The binder covers a patch of the DUF306 domain-containing protein from Cellulomonas where an exposed strand edge runs out of a proline-bearing loop, beside a second strand that displays two arginines. The structures and the effects on binding described here are all computed, from a model that predicts each complex and assesses its interface; none is measured.

The target sequence: MVDLAGTWRFTALEGAELEGAQRATPWLTFDGDGVVFGLAGVNRVRGTWRLDGETLTFGPVVSTLMAGPPDAMTREQQVLRLLGEPSRVSAPDGDTLQLSGVLEAQLVRDPRAGDEPT

The starting minibinder, 69 residues long: GRRRYRVPMSEGIAVVDVERHEDGTSLVIVVYPHDGRERTVAIHTNRDIPKTEDLLAFVLALVRDLIAQ

Predicted starting complex, target first:
């Protein structure tokens, strides 16, 4: 049984690991009221989520439209693709989240991800 | 076409310009706080939100989070 509530930092996207030295590490917070929000790369995002069994789906997603470095924009487009399609959720432990769908993503629980400076 | 909405907020007024497309909606929001400088935010949705009331509520929730930082 997967508990999505809380803040998660992306550690891999499409098989590419995200190193901790990156300026704009993507993160998502899932709340218990079905809202998801976070940082996709350069831009903030907000939407809805629903977990039906192990299938995670998102409703409409709104995002800001700032430009940023090419690498951050590439990661952002991957996150936005993930938010646009259903994913299967797997949590091998309480602190690791795997999403499988239009792309593969791995996240780790990180309560401080939303606090990181630019 | 474009549509413009004025939405009162507890700390000011948001003027929201909305342009709907086939693949989403583009918005430009200018927040005029009671005190301080106006702030402009451009926003996109990845899917249509047909009811304007719902669209504005969703977008302004994001804007409030940005302003609070």
């Amino acid at each position: 049984m997967v508990d999505l509530a809380g803040t998660w930092r992306f550690t891999a996207l499409e098989g590419a690991e995200l190193e901790g030295a990156q300026r704009a590490t993507p993160w998502l917070t899932f709340d218990g009221d079905g809202v998801v929000f976070g940082l996709a790369g350069v831009n903030r995002v907000r939407g809805t989520w629903r977990l039906d069994g192990e299938t995670l789906t998102f409703g409409p997603v709104v995002s800001t439209l700032m430009a940023g470095p090419p690498d951050a924009m590439t990661r952002e487009q991957q996150v936005l693709r993930l938010l646009g399609e259903p994913s299967r959720v797997s949590a091998p432990d309480g602190d690791t989240l795997q999403l499988s769908g239009v792309l593969e993503a791995q996240l780790v629980r990180d309560p401080r991800a939303g606090d990181e400076p630019t | 076409g474009r549509r413009r909405y004025r939405v009162p907020m507890s700390e000011g007024i948001a003027v929201v310009d909305v342009e709907r497309h086939e693949d989403g909606t583009s918005l430009v929001i200018v927040v005029y706080p009671h005190d301080g400088r106006e702030r402009t935010v451009a926003i996109h949705t990845n899917r249509d939100i047909p009811k304007t009331e719902d669209l504005l509520a969703f977008v302004l929730a994001l804007v409030r989070d940005l302003i609070a930082q």

The binder's fourth strand pairs with that edge, A42 and H44 making backbone hydrogen bonds to target L65 and S63. In the following loop, N46 bonds to target V61, while R47 and I49 rest against target P60. The binder's helix lies alongside, with F58, A61, L62 and L66 facing the target and D65 forming a salt bridge to target R46. Each step edits the template, the best design so far.

We begin with F to L at position 58, and by the model the design is far more likely to bind. The phenylalanine lay against target G47, T48 and V62; the leucine meets target R46 and V62, and binder L62, a turn along the helix, gains target V45 and T64. The smaller hydrophobic side chain probably lets the helix seat more closely. This becomes the template.

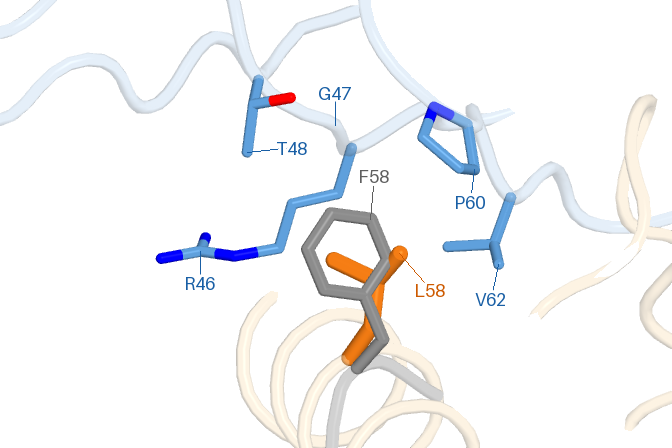
F to L at position 58, with the old side chain in gray, the new one in orange, and target R46, G47, T48, P60 and V62 in blue. Only one of the repeated predictions is pictured each time, with dashes for its possible hydrogen bonds; a bond that most other predictions lack is treated as absent in the text.

Pairing A to Q at position 42 with I to E at position 49 makes predicted binding far less likely. The backbone bond from strand position 42 moves from target L65 to S63, the glutamate gives up the isoleucine's contact with target P60, and binder N46 lets go of target V61. The strand pairing seems to slip, though either edit could be responsible.

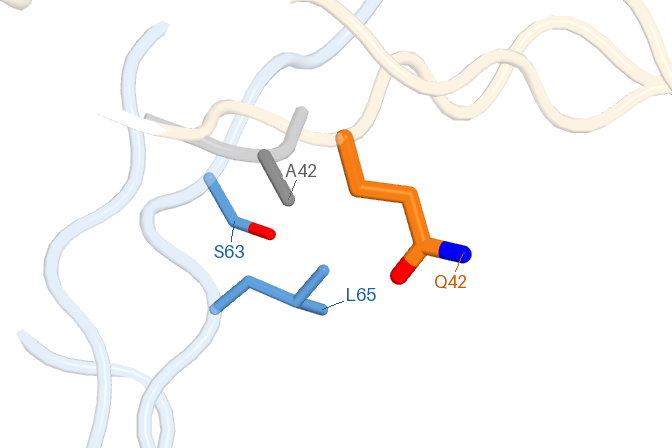
A to Q at position 42 near target S63 and L65, with the old binder overlaid on the new pose.

With T to Y at position 25 and N to D at position 46, the model finds binding less likely. Position 25, in the third strand, has no lasting contact either way. The aspartate loses all of the asparagine's contacts with target V61, which looks like the cost, even though binder T45 picks up a hydrogen bond to that residue's backbone.

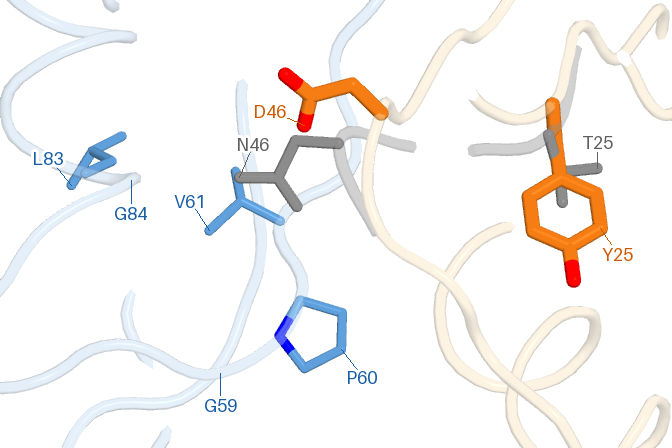
N to D at position 46 and T to Y at position 25, with target G59, P60 and V61.

Next come T to F at position 45 and L to D at position 58, and the design is far less likely to bind, by the model. Strand position 45 trades target V62 for P60, and the aspartate finds no steady partner. The helix also loses contacts with both target arginines, including the salt bridge. I suspect a carboxylate is poorly suited to the leucine's hydrophobic site, although this step does not separate the edits.

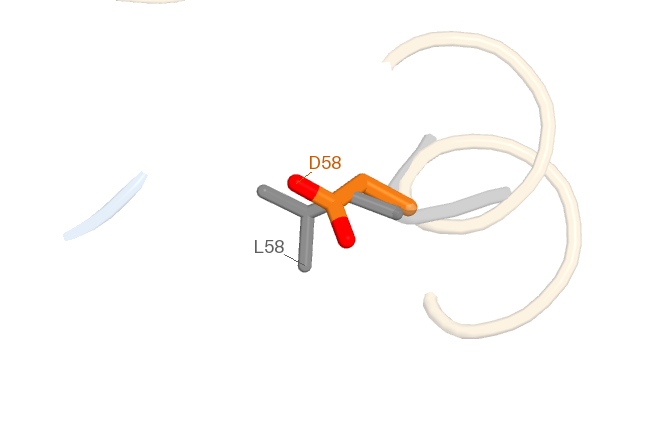
L to D at position 58, with the old binder overlaid on the new pose and no target residue near enough to draw.

A to N at position 42, together with D to Q at position 65, leaves the predicted chance of binding about the same. The asparagine keeps the alanine's backbone bond and packing with target L65. The glutamine replaces the salt bridge to target R46 with a hydrogen bond and touches target F37, while the helix sheds contacts with target V45 and T64. Gains and losses may cancel, and the template stays.

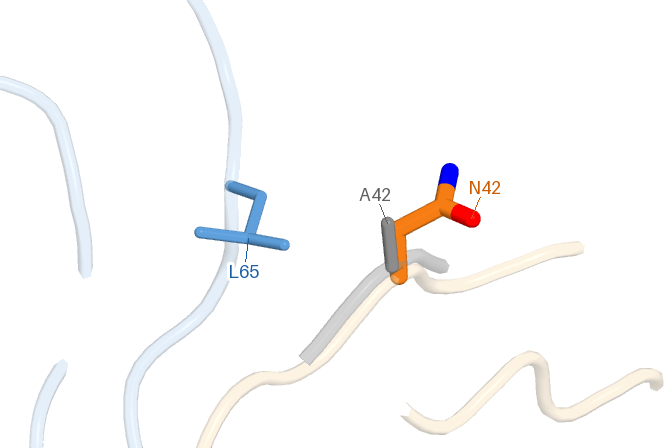
A to N at position 42, beside target L65.

The model judges N to T at position 46 plus L to E at position 58 far less likely to bind. The threonine loses target V61, the glutamate moves over to target P60, and the whole binder shifts. Binder R47 gains a salt bridge to target E85, but the backbone bonds from binder A42 and H44 are gone. Again, an acid at 58 accompanies a disrupted interface.

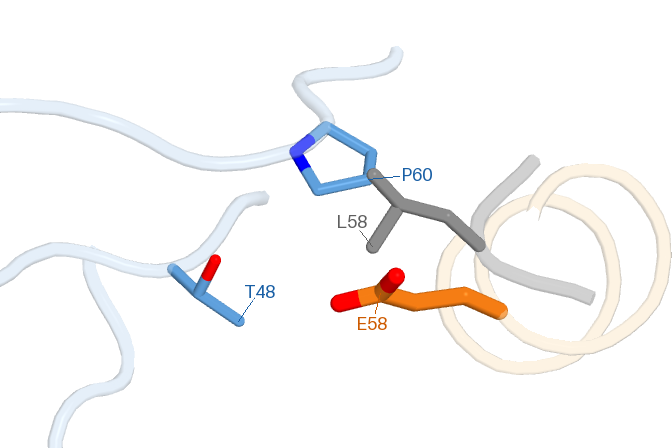
L to E at position 58 near target T48 and P60, with the old binder overlaid on the new pose.

Combining T to F at position 45 with L to V at position 66 makes the design more likely to bind, by the model. The phenylalanine sits on target V62, as the threonine did, but offers more nonpolar surface. At the end of the helix, the leucine reached target R44 and T64, whereas the valine only grazes T64. Better cover of target V62 is a plausible cause, though either edit may contribute, and the earlier result with F45 now points more toward its aspartate partner. Both edits enter the template.

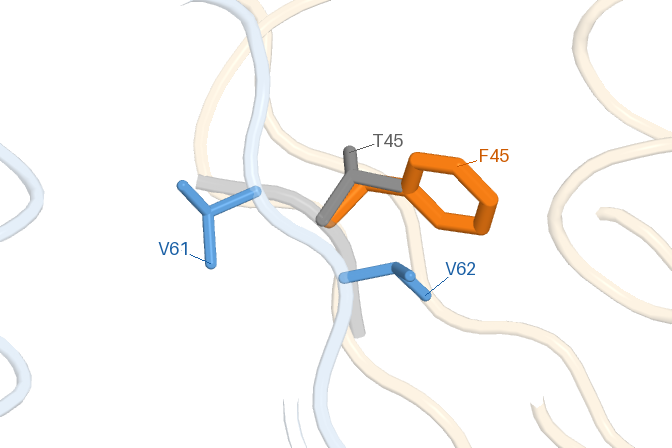
T to F at position 45, beside target V61 and V62.

After I to V at position 49 and A to W at position 61, predicted binding is far less likely. The isoleucine touched target P60 and the alanine lay against target R46. The model cannot place the variant reliably, so there are no new contacts to read; tryptophan may simply be too large for the alanine's space.

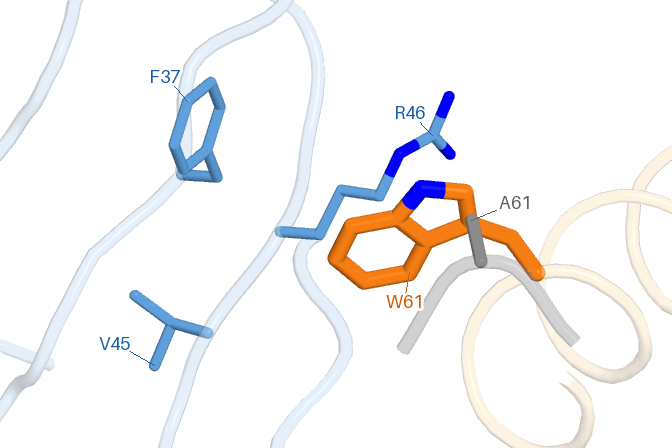
A to W at position 61, with target F37, V45 and R46.

A single edit, L to M at position 60, gives a design about as likely to bind in the model. Neither side chain at this helix position keeps in contact with the target, which fits the indifference. The template retains leucine.

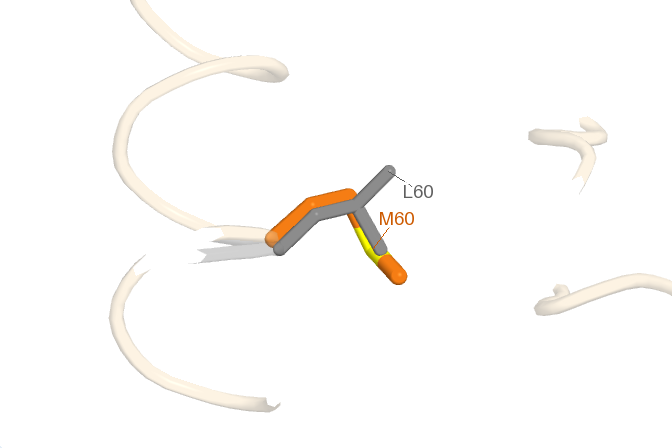
L to M at position 60, with no target residue near enough to draw.

I to L at position 43 with A to Y at position 61 is far less likely to bind, by the model. Strand position 43 moves from target V62 to T64. The tyrosine reaches target F37 as well as R46, and binder D65 gains a salt bridge to target R44, but binder I49 loses target P60 and binder L62 loses target S63 and T64. The ring may be wedging the helix away, though the strand edit could share the blame.

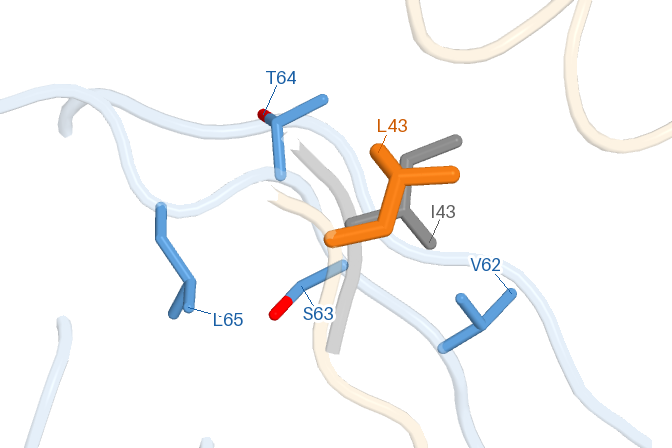
I to L at position 43, beside target V62, S63, T64 and L65.

The next step makes F to K at position 45 and R to V at position 47, and modelled binding becomes far less likely. The phenylalanine covered target V62, while the arginine lay along target G59 and P60 and bonded to the backbone of target F58. No dependable pose emerges. Presumably it hurts to put a charge at a nonpolar contact, to remove a hydrogen-bonding side chain, or both.

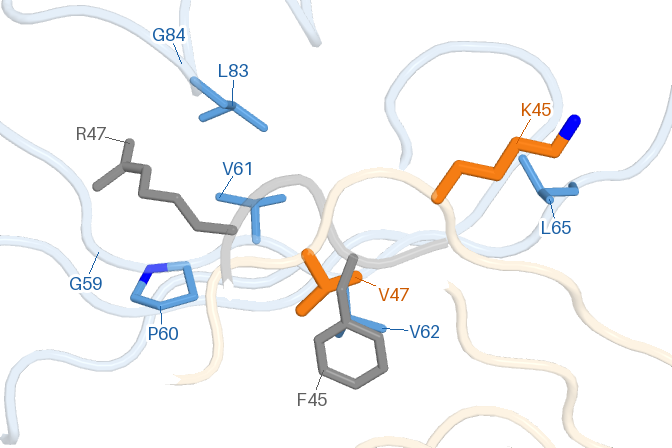
F to K at position 45 and R to V at position 47, overlaid on the earlier pose, with target G59, P60, V61 and V62.

On its own, D to Q at position 65 makes the design less likely to bind, by the model. As before, the glutamine touches target F37 and hydrogen-bonds to target R46 in place of the salt bridge, so the charge pair appears to be worth having. The earlier neutral result may reflect the accompanying asparagine at 42 or the different template.

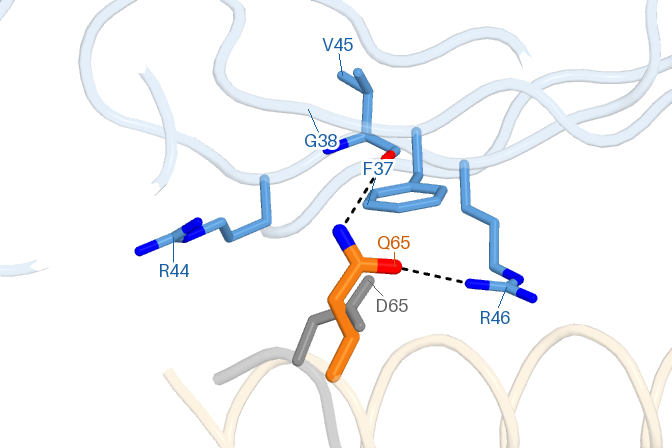
D to Q at position 65, near target F37, R44 and R46.

N to D at position 46 and R to K at position 47 together lower the predicted likelihood of binding. This time the aspartate keeps the contacts with target V61. The lysine stays on target P60 but leaves G59, and bonds to the backbone of target G84 instead of F58. That rerouting could be the cost, as could the new charge at 46.

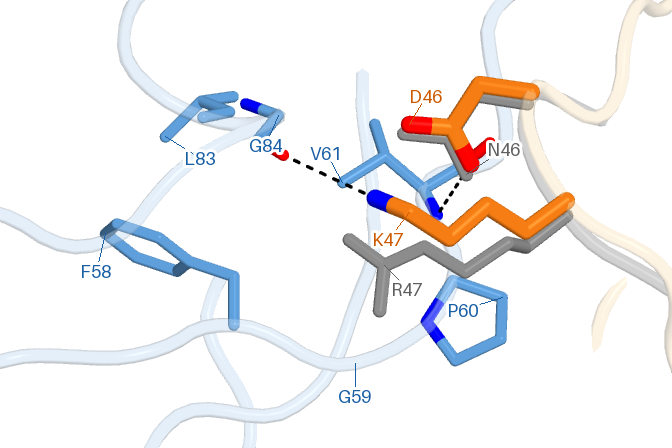
N to D at position 46 and R to K at position 47, with target F58, P60, V61 and G84.

With L to R at position 62 and V to W at position 66, the model finds the design far less likely to bind. The leucine was central, touching target R44, V45, V62, S63 and T64, while the valine just brushed T64. The variant's placement is uncertain. Burying an arginine next to the target's own arginines should be unfavorable, and the tryptophan's bulk may add to the trouble.

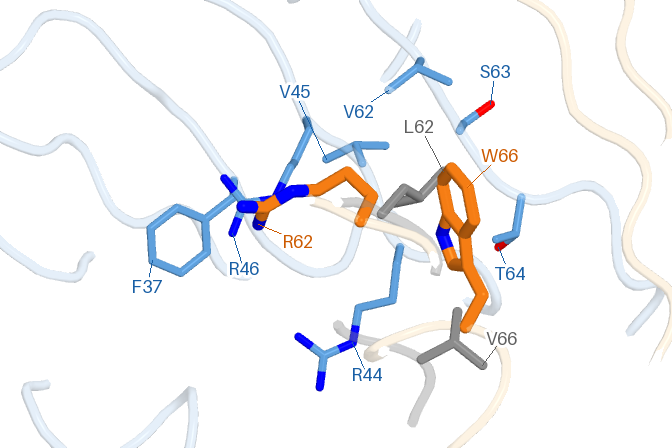
L to R at position 62 and V to W at position 66, overlaid on the earlier pose, with target R44, R46, V62 and T64.

For A to T at position 42 with H to N at position 44, binding is predicted to be far less likely. Yet both positions keep their backbone bonds and their packing against target L65, and the helix even adds contacts with target R44 and R46. The contacts do not explain this drop.

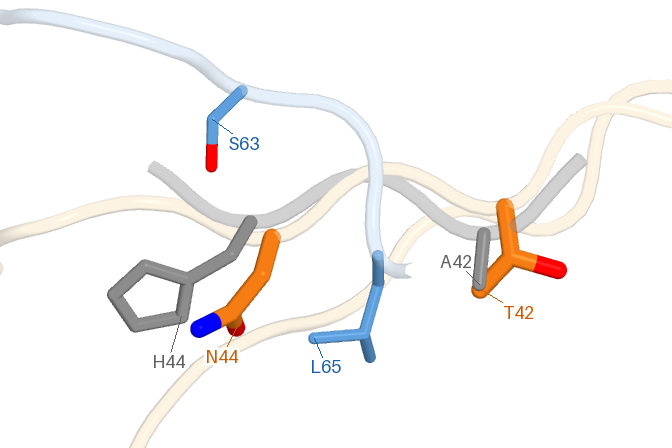
A to T at position 42 and H to N at position 44, beside target S63 and L65.

I to V at position 43 and F to V at position 45 yield a design more likely to bind, by the model. Both valines rest on target V62, just as their predecessors did, so the contacts show no reason for the gain. Valine favors strand geometry, and two compact side chains may fit more neatly here. The pair is carried into the template.

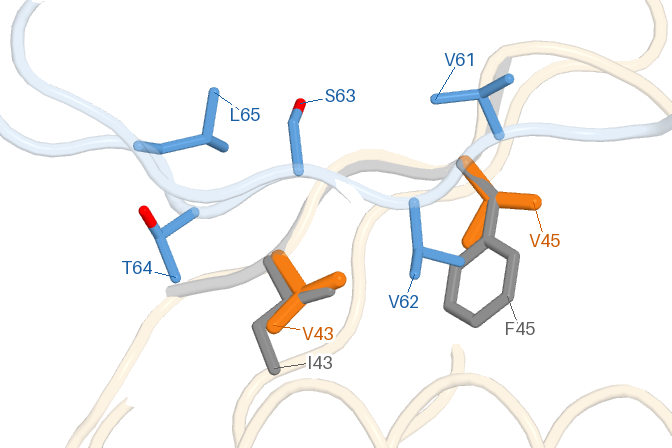
I to V at position 43 and F to V at position 45, along target V61 to L65.

A to T at position 61 with L to E at position 62 leaves the design less likely to bind in the model. The threonine still meets target R46. The glutamate keeps target R44, V45 and V62 but loses S63 and T64, and binder V43 comes off target V62. The nearby target arginines may partly accommodate an acid, but it seems a poor substitute for the leucine's packing.

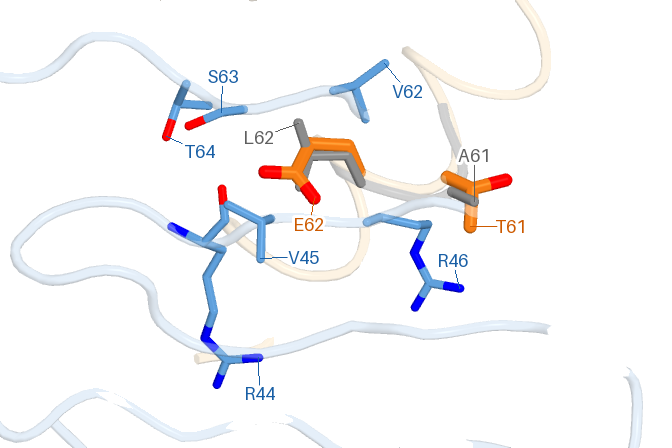
A to T at position 61 and L to E at position 62, with target R44, R46, V62, S63 and T64.

The best design is therefore the template carrying V43, V45, L58 and V66. By the model it is far more likely to bind than the start, and its interface is predicted with confidence.

Its sequence: GRRRYRVPMSEGIAVVDVERHEDGTSLVIVVYPHDGRERTVAVHVNRDIPKTEDLLALVLALVRDVIAQ

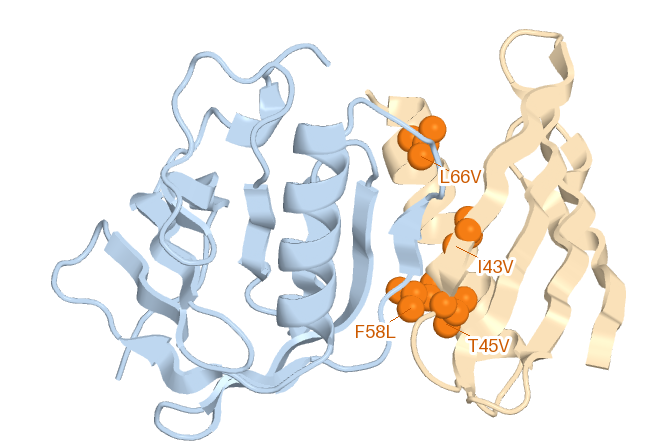
The final complex, with the target in pale blue, the binder in pale orange, and side chains that differ from the start as orange spheres.

The predictions favor a binder that pairs with the target's strand edge and surrounds target V62 with modest hydrophobic side chains. Binder A42, H44 and N46 supply the backbone bonds to target L65, S63 and V61. Valines at 43 and 45 cover target V62 from the strand, and leucines at 58 and 62 cover it from the helix. Binder R47 and I49 hold the loop around target P60, while a small residue at 61 and an aspartate at 65 suit target R46. At the rim, valine suffices at 66, and binder Q69 hydrogen-bonds to target R44.

Of these preferences, only leucine over phenylalanine at 58 and aspartate over glutamine at 65 rest on single edits. With that caution, the predictions argue against charges at 45, 49, 58 and 62, large aromatics at 61, and replacing H44, N46 or R47, even with close chemical relatives.